# A minibinder for acyl-ACP--UDP-N-acetylglucosamine O-acyltransferase

The target is acyl-ACP--UDP-N-acetylglucosamine O-acyltransferase from Lachnospiraceae.

Target sequence: MKKYELIREISNMCRGEMESNITEIETDNLDVYMKEHISKAASCEKTVLDNGCVTYDVITNGLKEKYTFSEI

Starting binder: NLKLTKRRRRRLRRLLIQIILTANERNFAIANEKDPKKREERVRRKEREIVETMMKIMETLRRAENGEPPSEEEEEEEEEQQ

The two are predicted to dock like this:
Amino acid sequence: MKKYELIREISNMCRGEMESNITEIETDNLDVYMKEHISKAASCEKTVLDNGCVTYDVITNGLKEKYTFSEI
Amino acid sequence: NLKLTKRRRRRLRRLLIQIILTANERNFAIANEKDPKKREERVRRKEREIVETMMKIMETLRRAENGEPPSEEEEEEEEEQQ
């Protein structure tokens, strides 16, 4: 189990609303975590950043979410 | 070792990130909410949230400088850690 700081950013252009939160999670595998926490209908694109952070861009029926994981 | 534990440094880092994220949410509302009344309400709420977060930073630093134990809020944030 590794610990991660998770930053979620949720954008809704129709309502002019963006919300963000920071949480801690523990998982053995980020891809498994994402599969368990997003809709099966969502598109999900993983990016590994130069600083070692892992980002998932999730799109579901007009909502965009960005999950950014930083290992603690 | 001086005044900041690893736990308090982590909390301060998160509070600073929260300010940045809340400022981004404020700017998003300014750019995208067309109803002036709703826009003003959202902007004021986000500005209030920033002030509240800054107050948490100052309290964390004050407690660390004075050698005081973690606040109840600091302890609640650590409950998710094993």

All structures and binding effects here are computed, not measured.

## Helix 1 and the loop after it

Step 1 changes the binder's glutamate 25 to phenylalanine, in helix 1. Which binds more strongly, the variant or the starting design?

Result: The starting design is predicted to, and it remains the working design. Glu25 rests against target Met18 and Glu19 and hydrogen bonds to both the backbone and side chain of target Ser20. Phenylalanine's ring cannot make those bonds, a likely cause, although the variant has no reliable bound model.

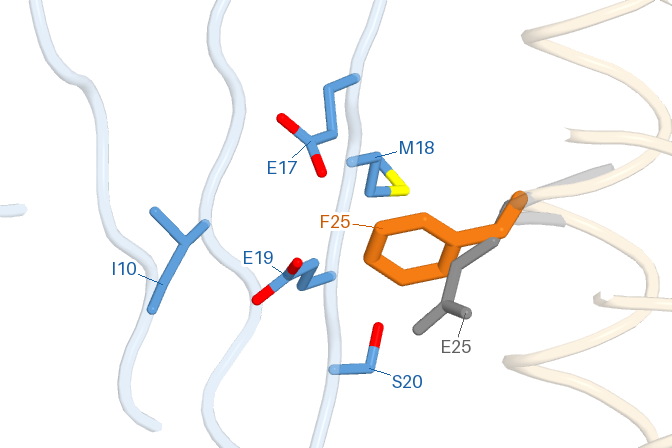
Glutamate 25 to phenylalanine, overlaid on the earlier pose near target Met18, Glu19 and Ser20, with the old side chain gray, the new one orange and target residues blue. Throughout, dashed lines are the polar contacts of just the one model drawn; the text follows the consensus of the predictions, so the two can differ.

Step 2 changes arginine 13 to asparagine, glutamine 18 to methionine and glutamate 25 to asparagine in helix 1, plus the terminal glutamine 82 to lysine. Is this a stronger binder?

Result: No, it is predicted to be weaker and is dropped. Its placement is uncertain, but asparagine cannot keep Arg13's salt bridge to target Glu5, and Glu25's hydrogen bonds are at risk. Binder Gln18 and Gln82 only graze the target, so they seem less likely causes.

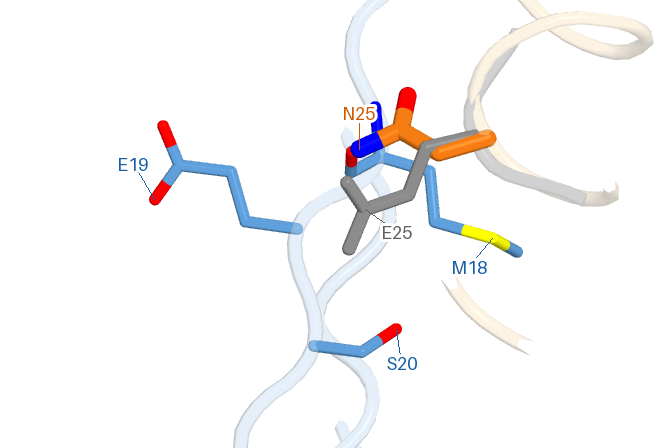
Glutamate 25 to asparagine, overlaid on the earlier pose near target Met18, Glu19 and Ser20.

Step 3 changes glutamate 33 to glutamine, in the loop after helix 1. Is the variant at least as good as the working design?

Result: Yes, it is predicted to be far better and becomes the working design. Glu33 only brushes target Arg15, whereas Gln33 hydrogen bonds to its backbone, plausibly because an amide can donate a hydrogen bond and a carboxylate cannot. Binder Arg42 also trades a backbone bond to target Gly16 for one to Met18, and gains a salt bridge with target Glu19.

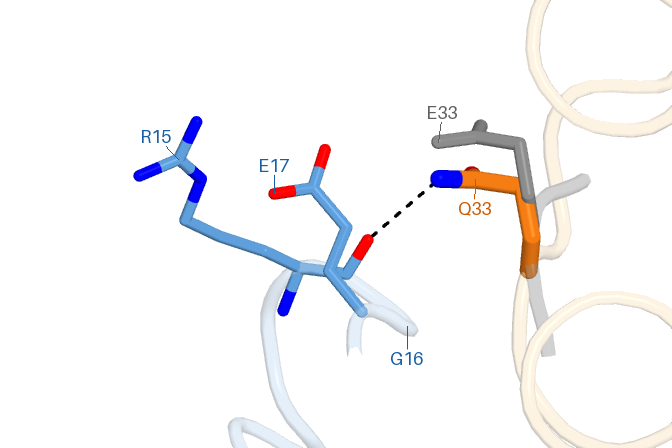
Glutamate 33 to glutamine, beside target Arg15, Gly16 and Glu17.

Step 4 changes arginine 14 to tyrosine, isoleucine 17 to arginine, leucine 21 to phenylalanine and glutamate 25 to arginine, along helix 1. What does this do to the strength of the complex?

Result: It is predicted to weaken it greatly, and the changes are discarded. In the working design, Arg14 pairs with target Glu5 and Glu24, Ile17 meets target Ile22, and Leu21 meets target Ile7 and Ser20. Added charge and bulk probably disrupt this largely nonpolar patch, while Glu25 is also lost, but no dependable model shows how.

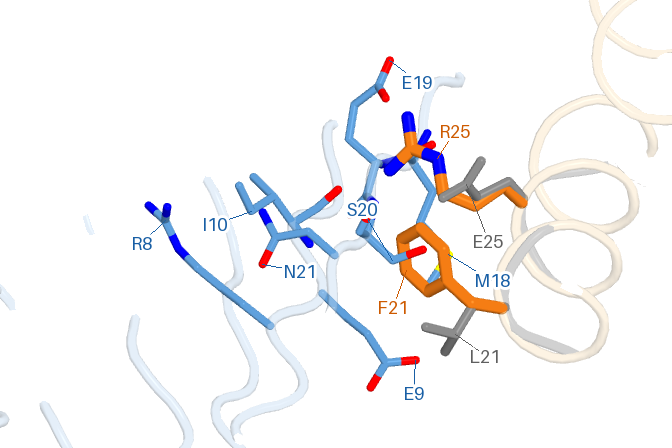
Glutamate 25 to arginine and leucine 21 to phenylalanine, overlaid on the earlier pose near target Glu9, Met18, Glu19 and Ser20.

Step 5 changes only glutamate 25 to asparagine. How does the variant fare against the working design?

Result: It fares worse in the prediction and is not kept. Asn25 still touches target Met18 and Glu19 and bonds to the Ser20 side chain, but loses the bond to that residue's backbone, perhaps because it is shorter. A salt bridge gained between binder Arg10 and target Glu24 does not compensate.

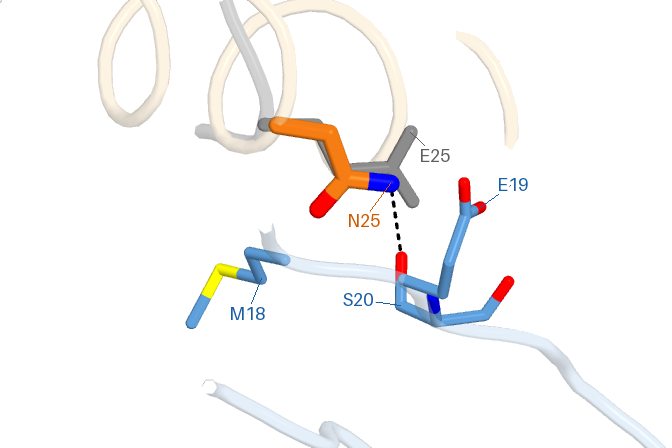
Glutamate 25 to asparagine, beside target Met18, Glu19 and Ser20.

## The loop with helices 2 and 3

Step 6 changes glutamine 33 to glutamate in the loop, glutamate 49 to glutamine in helix 2, and both glutamate 80 and glutamine 81 to alanine in helix 3. Is this an upgrade or a downgrade?

Result: A large predicted downgrade, so the working design stands. Position 33 loses its bond to the target Arg15 backbone, and binder Arg42 loses its links to target Met18 and Glu19. The other changed positions make little or no contact, which points to the reversal of step 3.

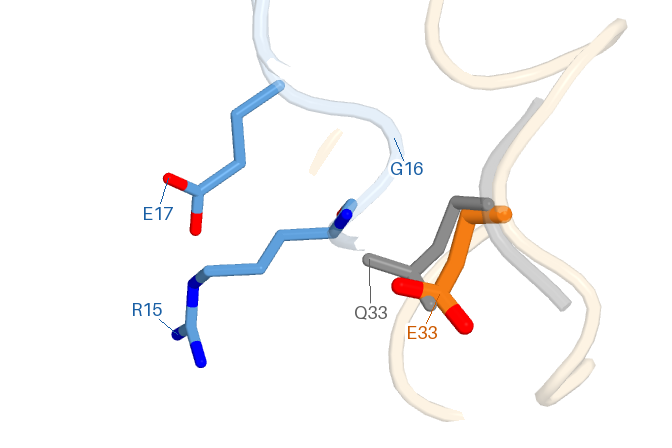
Glutamine 33 to glutamate, beside target Arg15, Gly16 and Glu17.

Step 7 changes glutamine 81 to leucine, in helix 3. Which binds more strongly, the variant or the working design?

Result: Neither; they are predicted to be equivalent, and Gln81 stays. Leucine lies against target Glu24, which glutamine only skims, but the closer contact brings no evident benefit.

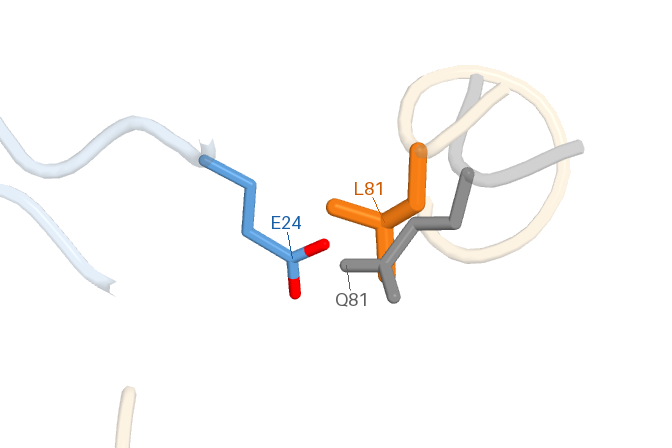
Glutamine 81 to leucine, beside target Glu24.

Step 8 changes glutamine 33 to glutamate, lysine 38 to isoleucine in helix 2, glutamate 49 to glutamine and glutamine 81 to glutamate. Is this a stronger binder?

Result: No, it is predicted to be much weaker and is set aside. The bond to target Arg15 disappears again, as do binder Arg42's links to target Met18 and Glu19. Binder positions 38 and 49 have no lasting contact either way, and 81 loses only a faint one, leaving Glu33 the likeliest cause.

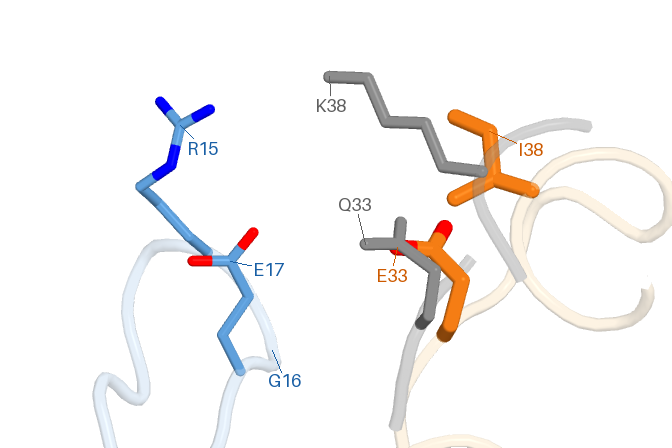
Glutamine 33 to glutamate and lysine 38 to isoleucine, near target Arg15, Gly16 and Glu17.

## In and around the helical interface

Step 9 changes glutamine 18 to methionine, in helix 1. Does the variant at least match the working design?

Result: Yes, its predicted binding is about the same, though it is not adopted. Both side chains only graze target Ile22, so the more hydrophobic one probably has little surface to bury.

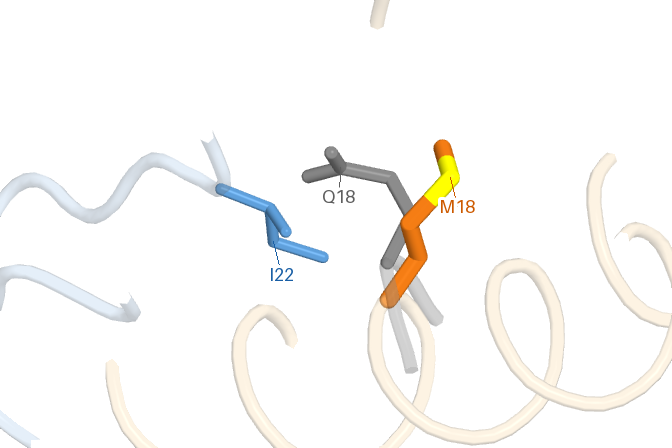
Glutamine 18 to methionine, near target Ile22.

Step 10 changes isoleucine 57 to threonine, in helix 2. What does this do to the strength of the complex?

Result: Nothing notable is predicted, and Ile57 stays. Neither residue makes sustained contact with the target, which fits the outcome.

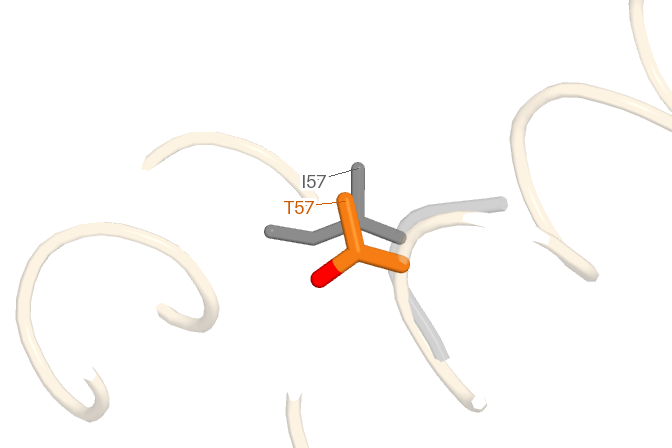
Isoleucine 57 to threonine, with no target residue close enough to draw.

Step 11 changes only glutamate 25 to arginine. How does the variant compare with the working design?

Result: It is predicted to fare far worse and is dropped. Arg25 keeps contact with target Met18 but loses the packing against Glu19 and the bonds to Ser20. Binder Arg42 also shifts from target Met18 and Glu19 to a salt bridge with Glu17. A positive charge might seem suited to the nearby target Glu19, yet no salt bridge forms there, suggesting that fit matters more than charge.

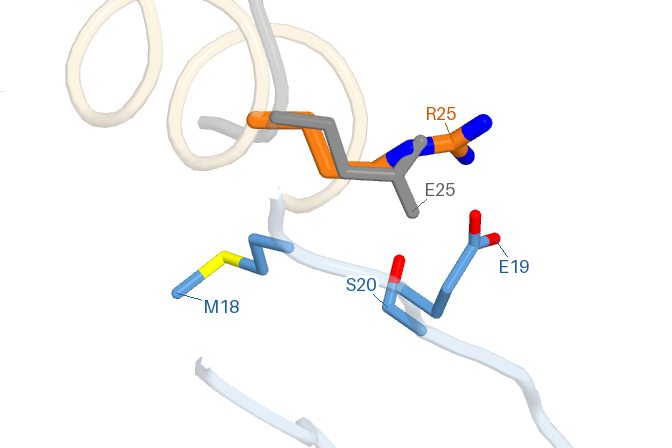
Glutamate 25 to arginine, beside target Met18, Glu19 and Ser20.

Step 12 changes glutamine 18 to methionine and threonine 22 to leucine in helix 1, arginine 42 to leucine in helix 2, and glutamine 81 to leucine in helix 3. Is this an upgrade or a downgrade?

Result: A predicted upgrade, and all four changes enter the working design. Leu42 still lies against target Glu17 but gives up arginine's polar links, and binder Arg14 loses its salt bridge to target Glu5. Leu81 rests on target Glu24, binder Met18 remains marginal, and Leu22 has no stable contact. These contacts do not readily explain the gain. The changes at 18 and 81 are neutral alone, so it may come from 22, 42 or the combination.

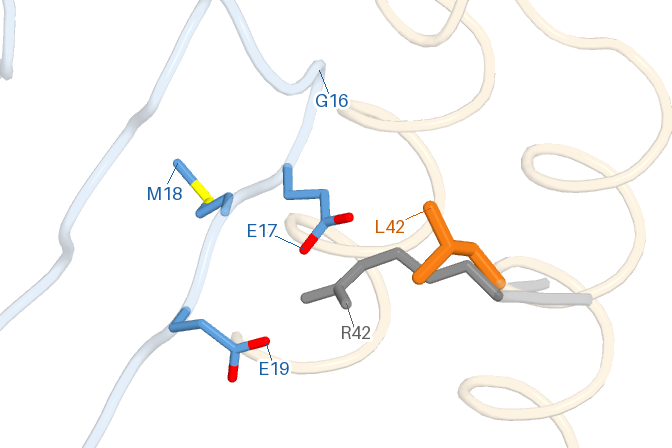
Arginine 42 to leucine, near target Gly16, Glu17, Met18 and Glu19.

Step 13 changes glutamate 25 to tryptophan. Which binds more strongly, the variant or the working design?

Result: The working design, by a wide predicted margin, so it is retained. The variant cannot be placed with confidence. The bulky ring probably cannot reproduce Glu25's fit against target Met18 and Glu19 or its bonds to Ser20.

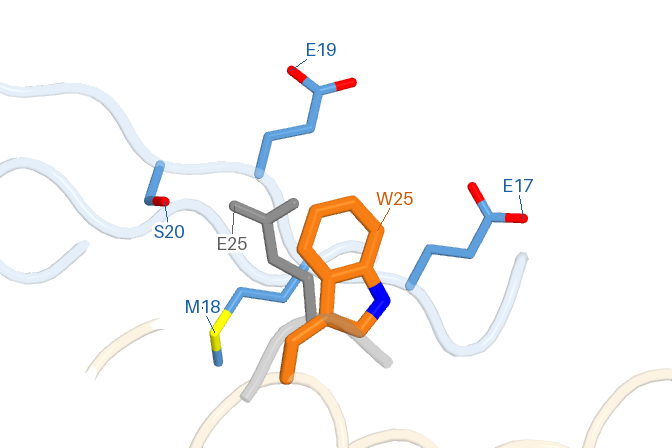
Glutamate 25 to tryptophan, near target Glu17, Met18, Glu19 and Ser20.

Step 14 changes arginine 10 to glutamate and phenylalanine 28 to alanine in helix 1, with glutamine 33 to aspartate and leucine 81 to arginine. Is this a stronger binder?

Result: No, it is predicted to be far weaker and is discarded. With no trustworthy bound model, only the old contacts offer clues. Phe28 covers target Ser11 to Met13 and Gly16 to Met18, a surface alanine could hardly span. Glu10 may repel Arg10's former partner, target Glu24, which Leu81 also touches. Asp33 lacks the amide that bonds to target Arg15. Any of these could contribute.

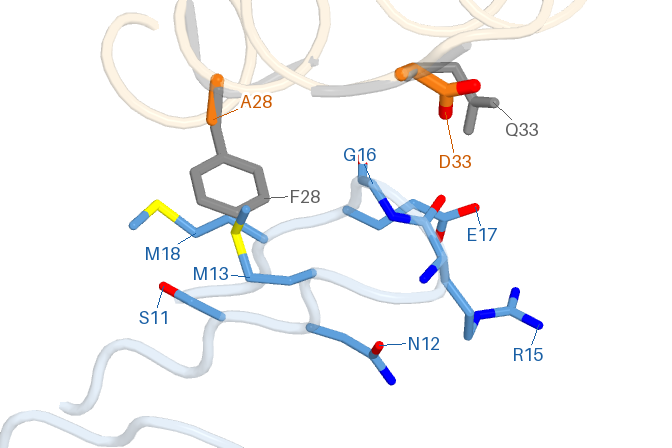
Phenylalanine 28 to alanine and glutamine 33 to aspartate, overlaid on the earlier pose near target Met13, Arg15, Gly16 and Met18.

Step 15 changes arginine 8 to aspartate, early in helix 1. Is the variant at least as good as the working design?

Result: Yes, it is predicted to surpass it, and Asp8 is carried forward. Neither residue holds a contact with the target, so direct contacts offer no explanation. An acidic residue might ease repulsion within this arginine-rich stretch of the binder.

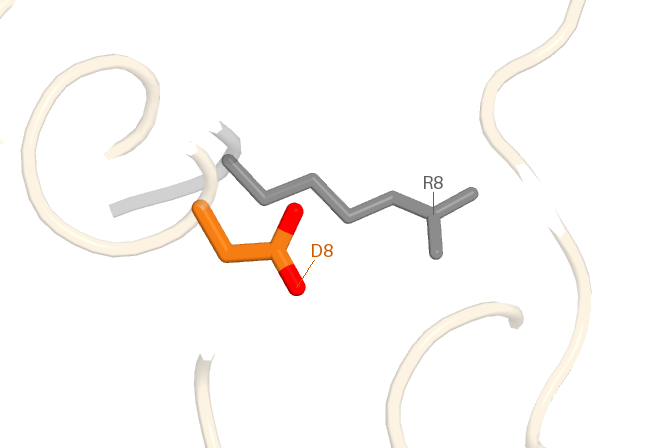
Arginine 8 to aspartate, with no target residue close enough to draw.

Step 16 changes alanine 23 to threonine and glutamate 25 to glutamine in helix 1, with glutamine 33 to alanine and leucine 81 to glutamate. What does this do to the strength of the complex?

Result: It is predicted to weaken it sharply, and nothing is kept. Gln25 still reaches target Met18 and the Ser20 side chain, but loses Glu19 and the Ser20 backbone. Ala33 loses the bond to target Arg15, and Glu81 loses Leu81's packing and backbone hydrogen bond with target Glu24. Binder position 23 has no regular contact. The losses probably add up, despite a new salt bridge from binder Lys46 to target Glu19.

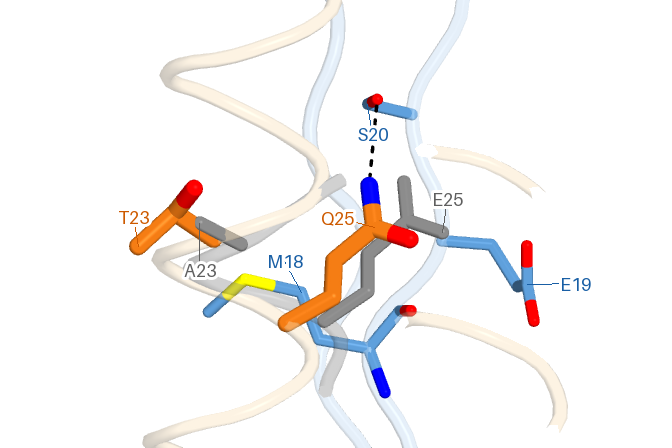
Glutamate 25 to glutamine and alanine 23 to threonine, with target Met18, Glu19 and Ser20.

Step 17 changes asparagine 66 to glutamine, in helix 2. How does the variant fare against the working design?

Result: About equally in the prediction, so Asn66 stays. One amide replaces another, and neither engages the target consistently.

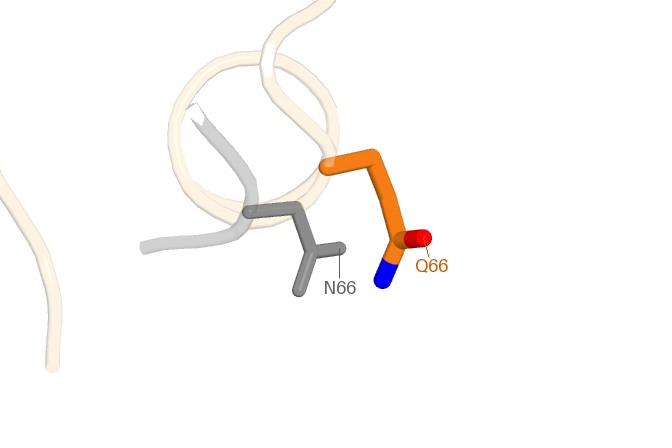
Asparagine 66 to glutamine, with no target residue close enough to draw.

## The whole interface

The best design is the one from step 15, which also carries the changes of steps 3 and 12. It is predicted to bind far better than the start, and its interface is modelled with confidence.

Final binder: NLKLTKRDRRRLRRLLIMIILLANERNFAIANQKDPKKREELVRRKEREIVETMMKIMETLRRAENGEPPSEEEEEEEEELQ

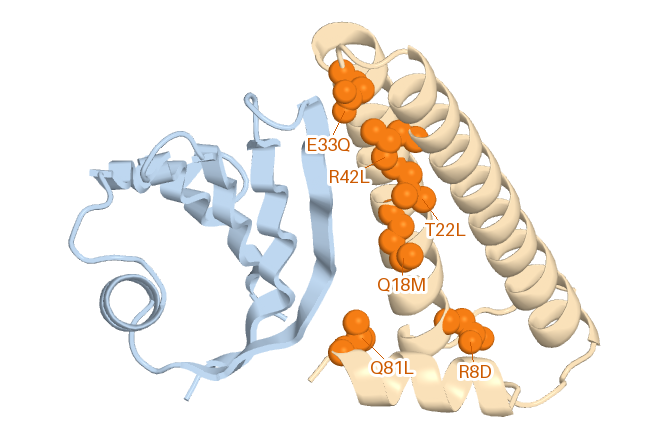
The final complex, with the target pale blue, the binder pale orange and side chains that differ from the start as orange spheres.

The predictions favor a binder that hydrogen bonds to this target's backbone, with glutamate at 25 reaching target Ser20 and glutamine at 33 reaching target Arg15. Single changes support both choices.

Around them, the modelled interface uses the aliphatic Ile17 and Leu21 against target Ile7 and Ile22, and the aromatic Phe28 across target Met13 and Met18. Binder Arg10 and Arg13 supply positive charge for target Glu24 and Glu5. These binder positions are changed only in groups, so their individual importance is less certain. Leucines at 42 and 81 are compatible with target Glu17 and Glu24, and aspartate is favored over arginine at 8 without any steady contact.

The predictions argue against aromatic residues, arginine or asparagine at 25, against glutamate at 33 and, more tentatively, against stripping helix 1 of its nonpolar contacts or its target-facing arginines.